# Nanobody variants against the S4 domain of a tyrosine–tRNA ligase

The surface this nanobody covers is made of strands and their neighbouring loops, with hydrophobic and charged side chains lying close together. It belongs to the S4 RNA-binding domain of tyrosine–tRNA ligase from *Streptococcus pneumoniae*.

Target sequence: NNIVELLVSSGIVNSKRQAREDVQNGAIYVNGDRIQDLDYVLSDADKLENELTVIRRGKKKYFVLTY

Starting nanobody: QWQLVESGGGLVQAGGSLRLSCTASGFTLSDFDMGWYRQTAGNEREWVALIFGETLTMYADSVKGRFTISRDNAKNTVYLQMNSLKPEDTAVYYCTAMAMPDDSDVLEKYWGQGTPVTVSS

Structure prediction before any mutation:
């Protein structure tokens, strides 16, 4: 799944339209790195210690994805 | 105008401790996720410790239990406390402000100049 689908399926964003807008506007960060590519797919490199990924939405909303 | 200035590096014997500091000027450090990376000759920079927001910290397996990242927003500073140092910790340590929101270009991180750490056996 790409970043847009992931944001919706994880419940971080409520719709694909809003997720695309957030990504395009630079509001989405994966482990602190801004992601603006709508087709970005999380890989093993995005897993901190192979256990989790930290997603930030905006300035202060943090979400932890676990594996 | 923006600067990250690292300090506290140096030469230390194995088993010793160092405290690295990274002070921001030109921007408010509390607005950013912060991190420490290190680099040895011939290799890419690797993450060592990350702090997301105020309290969510992550450490590379090689330093867990020995290193602690913290921030003091009143001093606009992030720290790396390095205990039980090993020769393998020898590297140049870089502070980074991750994903500078309103003023960043497409580069995702802003870096300091680095502070060298040498751990002798």
């Amino acid at each position: 799944n790409n970043i847009v689908e992931l944001l919706v399926s994880s419940g971080i964003v409520n719709s694909k339209r809003q997720a695309r807008e957030d990504v395009q506007n630079g509001a989405i960060y994966v482990n602190g790195d801004r992601i603006q590519d709508l087709d970005y797919v999380l890989s093993d490199a995005d897993k901190l210690e192979n256990e989790l990924t930290v997603i930030r939405r905006g300035k202060k909303k943090y979400f932890v994805l676990t594996y | 105008q923006w600067q990250l200035v690292e300090s506290g590096g140096g030469l230390v014997q194995a088993g010793g401790s160092l405290r690295l500091s990274c002070t921001a000027s030109g921007f408010t450090l509390s607005d950013f996720d912060m991190g420490w990376y290190r680099q040895t000759a011939g290799n890419e920079r690797e993450w060592v410790a990350l702090i997301f927001g105020e309290t969510l910290t992550m450490y590379a397996d090689s330093v867990k239990g020995r290193f602690t990242i913290s921030r003091d927003n009143a001093k606009n500073t992030v720290y790396l406390q390095m205990n039980s140092l090993k020769p393998e910790d020898t590297a140049v340590y870089y502070c980074t402000a991750m994903a500078m929101p309103d003023d960043s270009d497409v580069l995702e991180k802003y870096w300091g100049q680095g502070t060298p750490v040498t751990v002798s056996s």

All structures and binding outcomes here are computed predictions about the interface, untested by experiment. Residues are numbered sequentially along each chain, not by an antibody scheme. Each variant is made from and compared with the working design, the best so far, beginning with the starting nanobody.

## Charged contacts of CDR1 and CDR3

Q: What does K109Y do in CDR3?

A: It is predicted to diminish binding. Binder Lys109 forms a salt bridge with target Asp33, a loop residue whose charge tyrosine cannot balance. Losing that pair is a plausible cause, though the variant cannot be placed reliably on the target.

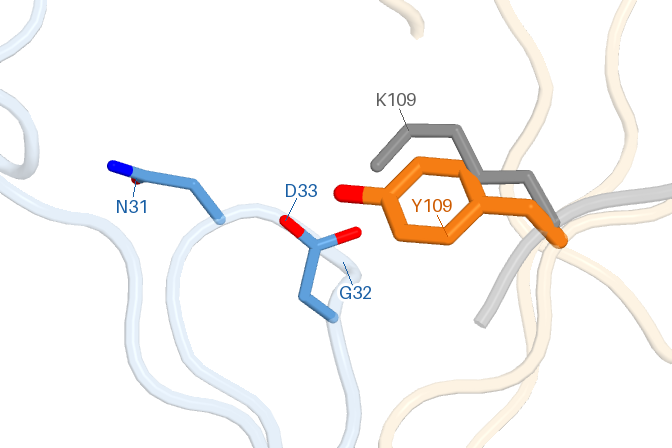
K109Y is laid onto the earlier pose, with the old side chain gray, the new one orange, and target Asn31, Gly32 and Asp33 blue. Each close-up shows one of several predicted models, with close polar atoms joined by dashes; a bond that most other predictions lack is treated as absent in the text.

Q: How does D33L+G53N+D102E, spanning all three CDRs, fare?

A: Predicted binding diminishes, and the pose is uncertain. In the working design, the binder's own Asp33 pairs with target Arg56 and hydrogen-bonds to target Tyr62, as does the binder's Gly53 backbone; binder Asp102 has no steady partner. Leucine cannot keep the salt bridge, but the replacements' effects cannot be separated.

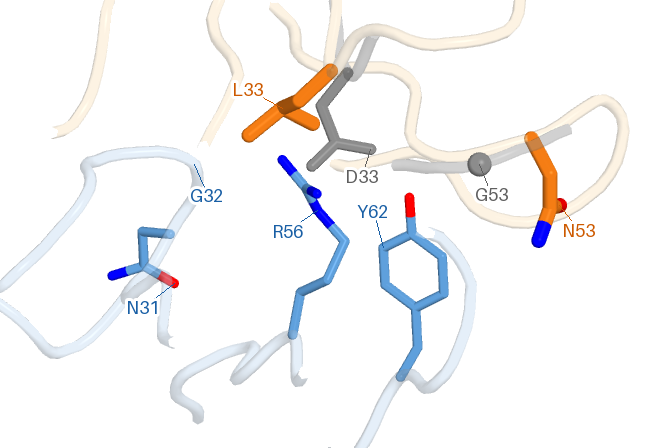
D33L and G53N are overlaid on the earlier pose near target Arg56 and Tyr62.

## CDR3 beside target Tyr29 and Arg34

Q: What follows when M100A shortens a CDR3 side chain?

A: Predicted binding stays about the same, and Met100 is retained. Either residue hydrogen-bonds through its backbone to target Arg34. Ala100 adds a backbone bond to target Tyr29, while binder Pro101 loses its bond to Arg34. The main chain appears to do the work here.

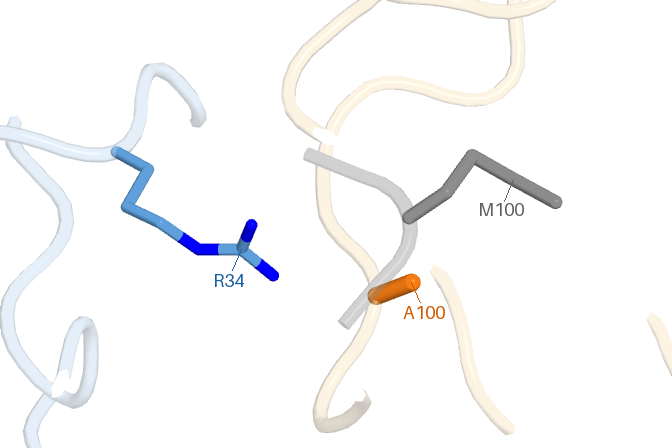
M100A is shown beside target Arg34.

Q: And D102M, which exchanges an acid for a nonpolar chain?

A: This is predicted to boost binding greatly, and it enters the working design. Where Asp102 has no stable contact, Met102 rests against target Ala27 and Tyr29 and makes backbone hydrogen bonds to Tyr29 and Arg34. Binder Ser104 and Leu107 also engage Arg34, although Met100 loses its bond there. A flexible hydrophobic side chain probably helps the loop settle onto this surface.

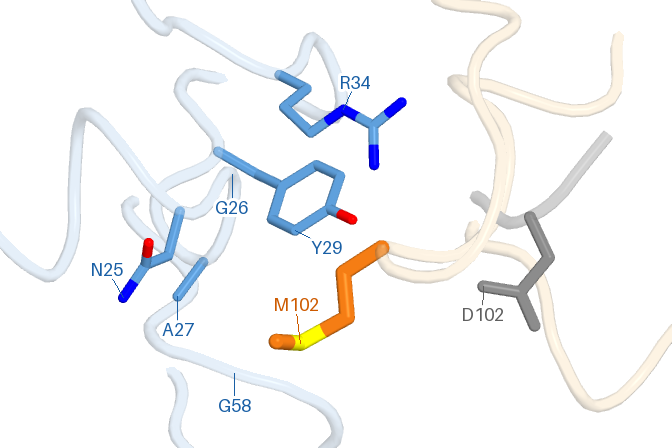
D102M appears near target Ala27, Tyr29 and Arg34, with the old binder laid onto the new pose.

Q: What happens with an aromatic ring there, in M102W?

A: Binding is predicted to diminish, so Met102 stays. Trp102 keeps the contact with target Ala27 and the backbone bond to Tyr29, and reaches target Gly58. However, it no longer lies against Tyr29, and binder positions 102, 104 and 107 all release Arg34. The rigid ring may be too bulky for this loop arrangement.

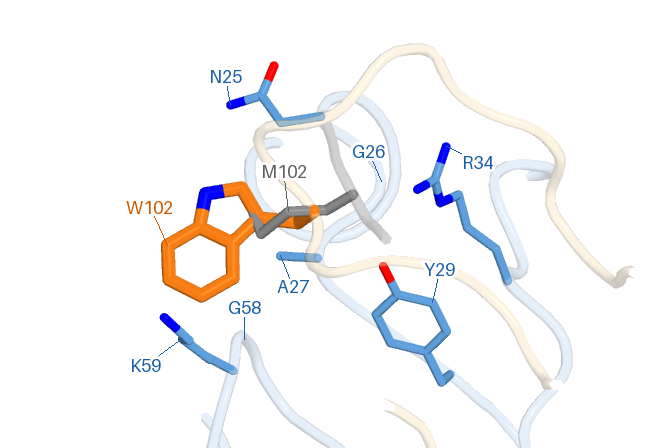
M102W is shown among target Ala27, Tyr29, Arg34 and Gly58.

Q: How does the CDR3 combination M102L+L107P+K109R compare?

A: It is predicted to boost binding, and all three replacements are carried forward. Leu102 leans on target Arg34 in place of methionine's contacts, Pro107 gives up leucine's contact with Arg34, and Arg109 preserves the salt bridge to target Asp33.

Backbone bonds to Arg34 shift from binder Pro101 and Ser104 to Ala99 and Met100, and binder Glu108 gains a salt bridge to it. This reorganized grip may explain the gain, which cannot be assigned to any one replacement.

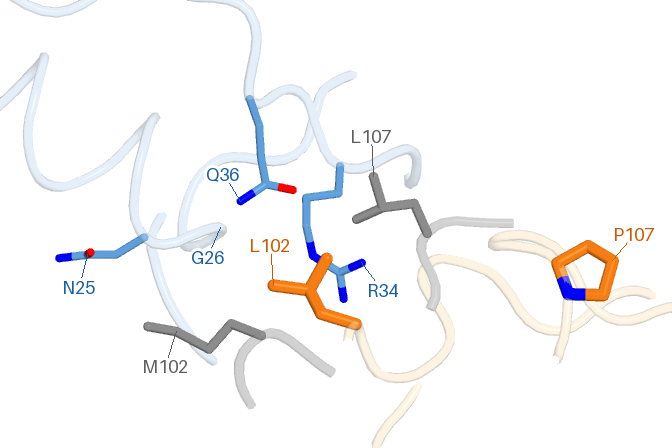
M102L and L107P appear near target Arg34 and Gln36, with the old binder laid onto the new pose.

## CDR2 at target Leu48

Q: Does trimming one carbon from CDR2 with L50V matter?

A: It is predicted to diminish binding sharply. Binder Leu50 sits against target Leu48, a hydrophobic loop residue that Val50 only grazes. Valine is also nonpolar, but seems to lack the necessary reach.

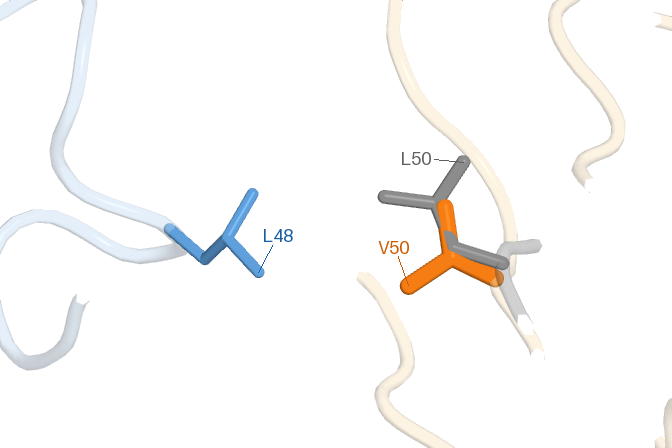
L50V is shown with target Leu48.

## Along the CDR3 loop

Q: What comes of L102D, which puts aspartate back?

A: Predicted binding diminishes greatly. Asp102 trades leucine's contact with target Arg34 for a salt bridge to target Lys59, while binder Ala99 and Glu108 lose bonds to Arg34. The new charge pair apparently cannot repay that loss, consistent with a preference for a medium-sized hydrophobic residue here.

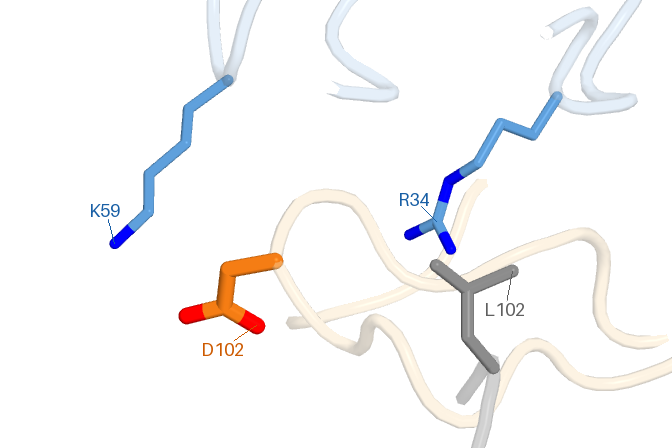
L102D is drawn with target Arg34 and Lys59, the old binder overlaid on the new pose.

Q: How does M98Q, polar but similar in length, turn out?

A: The variant is predicted to diminish binding substantially. Gln98 touches target Gly32 just as methionine does, yet binder Ala99, Met100 and Leu102 all lose their hold on Arg34, with Leu102 meeting target Gly26 instead. Methionine may support the loop's shape in a way that a polar amide does not.

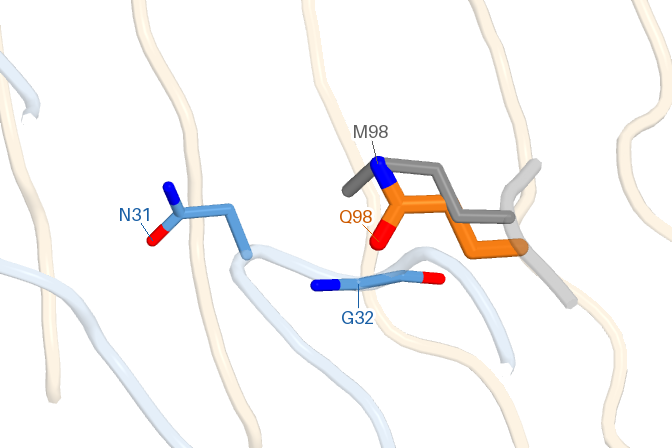
M98Q is shown beside target Asn31 and Gly32.

Q: What if P101E replaces a CDR3 proline with an acid?

A: Diminished binding is predicted. Pro101 only brushes target Arg34, whereas Glu101 makes a backbone bond to it and a salt bridge to target Lys59. Meanwhile, binder Ala99 and Met100 switch their backbone bonds from Arg34 to target Arg56, and Ala99 leaves Tyr29. Proline's rigidity may keep these neighbours aligned.

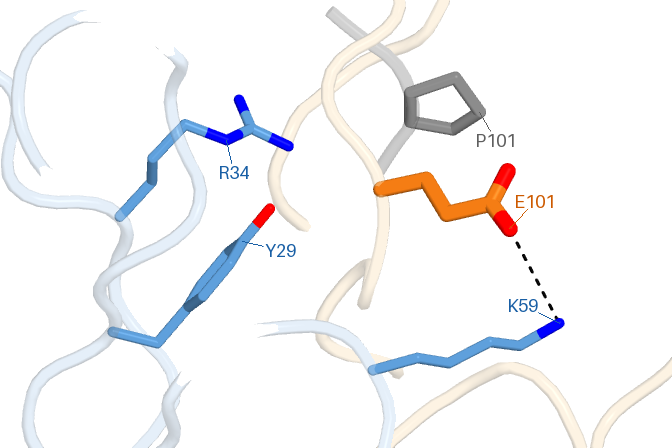
P101E appears with target Tyr29, Arg34 and Lys59, the old binder laid onto the new pose.

## CDR2 and CDR3 across the target's strands

Q: What is the effect of L50I+L56F+R109G?

A: Together they are predicted to diminish binding severely, and no reliable pose emerges. In the working design, binder Leu50 and Leu56 meet target Leu48 and Val54 respectively, and Arg109 pairs with target Asp33. The variant reshapes both hydrophobic side chains and removes the charge, so the cause remains unresolved.

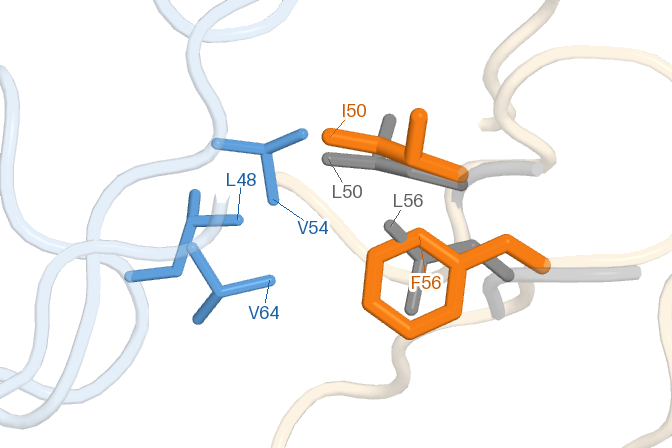
L56F and L50I are shown with target Leu48, Val54 and Val64.

Q: Where does G53M+A99Q+L102Y lead?

A: Binding is predicted to diminish markedly. Met53 touches target Tyr62 but lacks glycine's backbone bond to it. Gln99 stays against Tyr29 while its backbone bond moves from Arg34 to Arg56, and Tyr102 merely skims the target. Binder Phe52 also loses Tyr62, and binder Leu56 loses Val54. The combined bulk may unseat the loops.

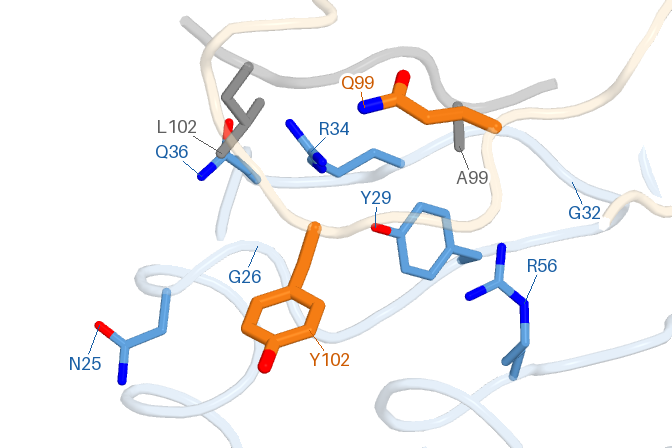
A99Q and L102Y appear among target Gly26, Tyr29, Arg34 and Arg56.

Q: How does F52M, a flexible chain in place of a CDR2 ring, perform?

A: It is predicted to diminish binding greatly. Phe52 lies among target Asn31, Leu48, Val54 and Tyr62, of which Met52 retains only Val54 and Tyr62. Binder Leu56 and Met58 change partners too, leaving Val54 and Leu48. The broad, flat ring probably spans this patch better than a narrow chain can.

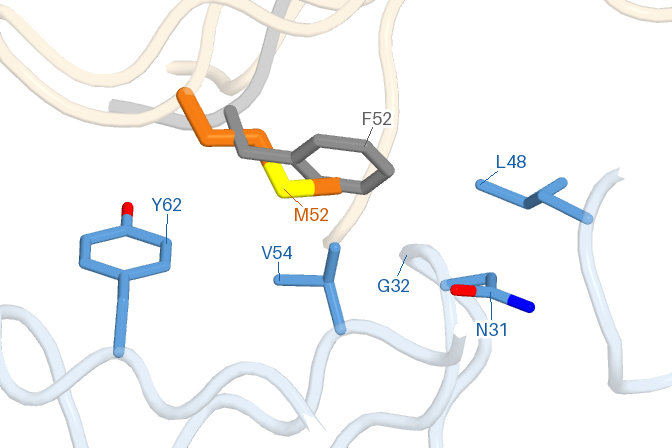
F52M is shown among target Asn31, Leu48, Val54 and Tyr62.

Q: What does M100Y do in CDR3?

A: The prediction is diminished binding. Tyr100 keeps the backbone bond to target Arg34, but neighbouring Ala99 loses its own. Since alanine is tolerated here in the starting design, the trouble may be a ring that disturbs the loop.

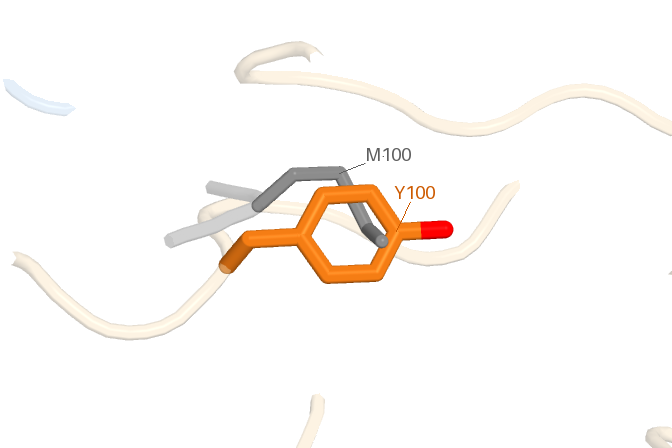
M100Y is shown with no target residue close enough to draw.

Q: And next door, A99L?

A: This replacement is predicted to diminish binding steeply. Leu99 still contacts target Tyr29 but lacks alanine's backbone bond to Arg34. Gln99 in the earlier combination lacks it too, suggesting that a small side chain lets the backbone approach.

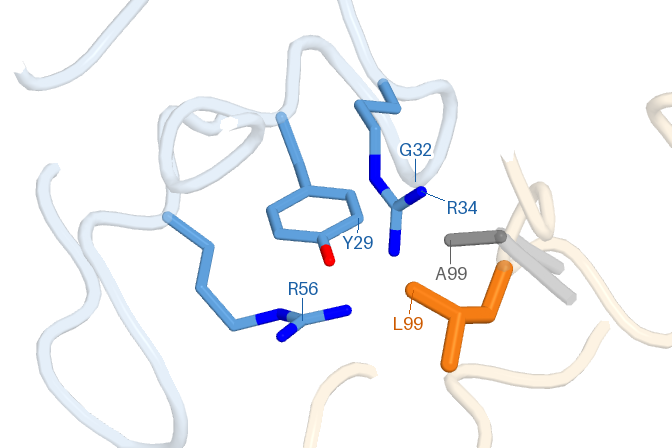
A99L is drawn with target Tyr29, Gly32, Arg34 and Arg56.

## CDR1 and the edge of CDR2

Q: What happens when D33E lengthens the binder's CDR1 acid?

A: Predicted binding is greatly diminished. Glu33 retains the salt bridge to target Arg56 and the hydrogen bond and contact with Tyr62, so its own contacts do not explain the result. Elsewhere, binder Leu56 leaves Val54 and Ala99 loses its Arg34 bond, while Met100 gains one to Tyr29. The extra carbon may shift the binder's seating.

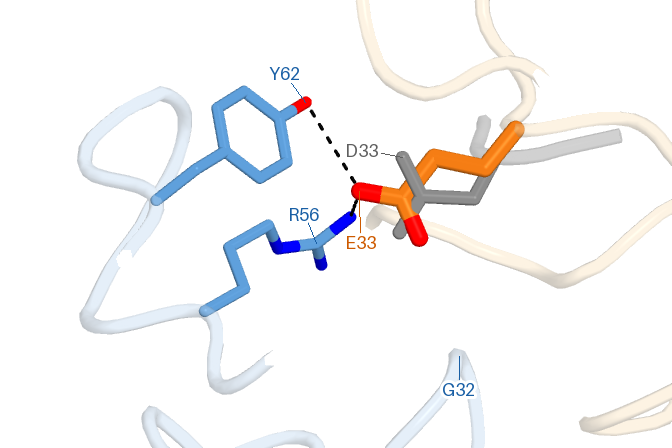
D33E is shown near target Gly32, Arg56 and Tyr62.

Q: How does Y59N, at the edge of CDR2, fare?

A: It is predicted to boost binding and joins the working design. Tyrosine and asparagine alike only graze target Glu49. However, binder Leu56 now reaches target Val64, and binder Met58 reaches Glu49. The benefit seems indirect, perhaps because a smaller residue lets CDR2 settle closer.

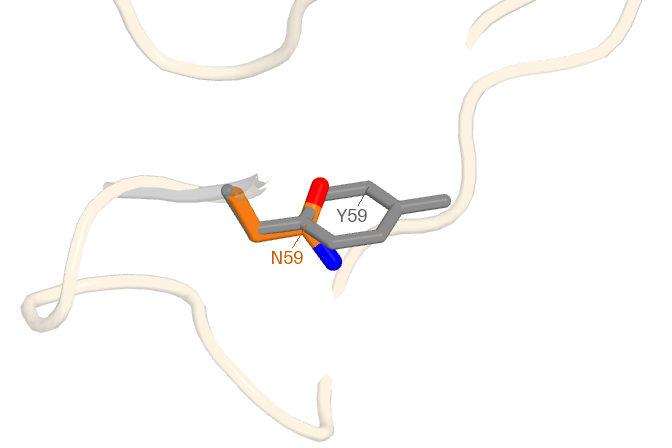
Y59N is shown without target residues, none being near enough to draw.

Q: What does D33K do in the binder's CDR1?

A: It is predicted to diminish binding drastically, leaving no dependable pose. Binder Asp33 pairs with target Arg56 and hydrogen-bonds to Tyr62. Lysine would bring a longer, positive side chain toward that arginine, probably replacing attraction with repulsion.

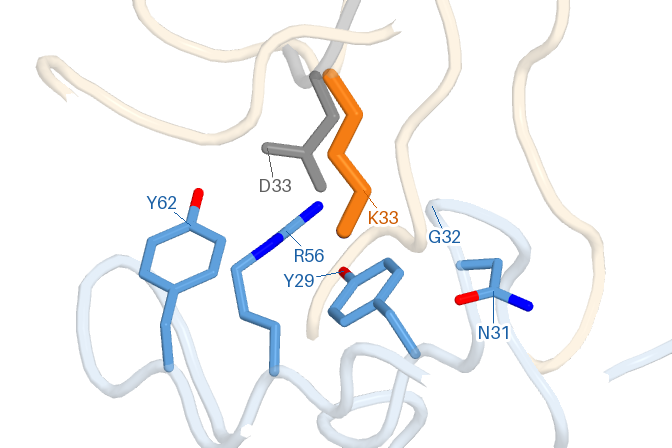
D33K is laid onto the earlier pose near target Tyr29, Arg56 and Tyr62.

## The whole interface

The best design overall carries Y59N+D102L+L107P+K109R relative to the start. It is predicted to bind far better, with a confidently modelled interface.

Final sequence: QWQLVESGGGLVQAGGSLRLSCTASGFTLSDFDMGWYRQTAGNEREWVALIFGETLTMNADSVKGRFTISRDNAKNTVYLQMNSLKPEDTAVYYCTAMAMPLDSDVPERYWGQGTPVTVSS

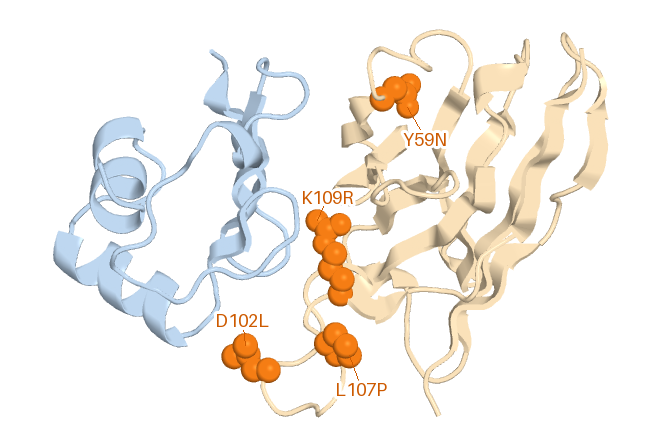
The final complex shows the target in pale blue and the binder in pale orange, with side chains that differ from the start as orange spheres.

Over target Leu48, Leu52, Val54 and Val64, the predictions favor a closely fitted hydrophobic surface from binder Trp47, Leu50, Phe52, Leu56 and Met58. Single replacements support leucine's reach at 50, an aromatic ring at 52, and asparagine over tyrosine at nearby 59. Target Arg56 and Tyr62 are best met by a short acid, aspartate, at binder position 33, while target Asp33 appears to favor a positive residue at 109.

Around target Tyr29 and Arg34, the predictions favor a CDR3 that presents its backbone for hydrogen bonding: methionine at 98, a small alanine at 99, proline at 101 and a medium-sized hydrophobic residue at 102, with Glu108 pairing with Arg34. They disfavor a larger side chain at 99, bulky rings at 100 or 102, and a longer or positive side chain at binder position 33. Acids at 101 or 102 are also disfavored, since their salt bridges to target Lys59 come with lost contacts around Arg34.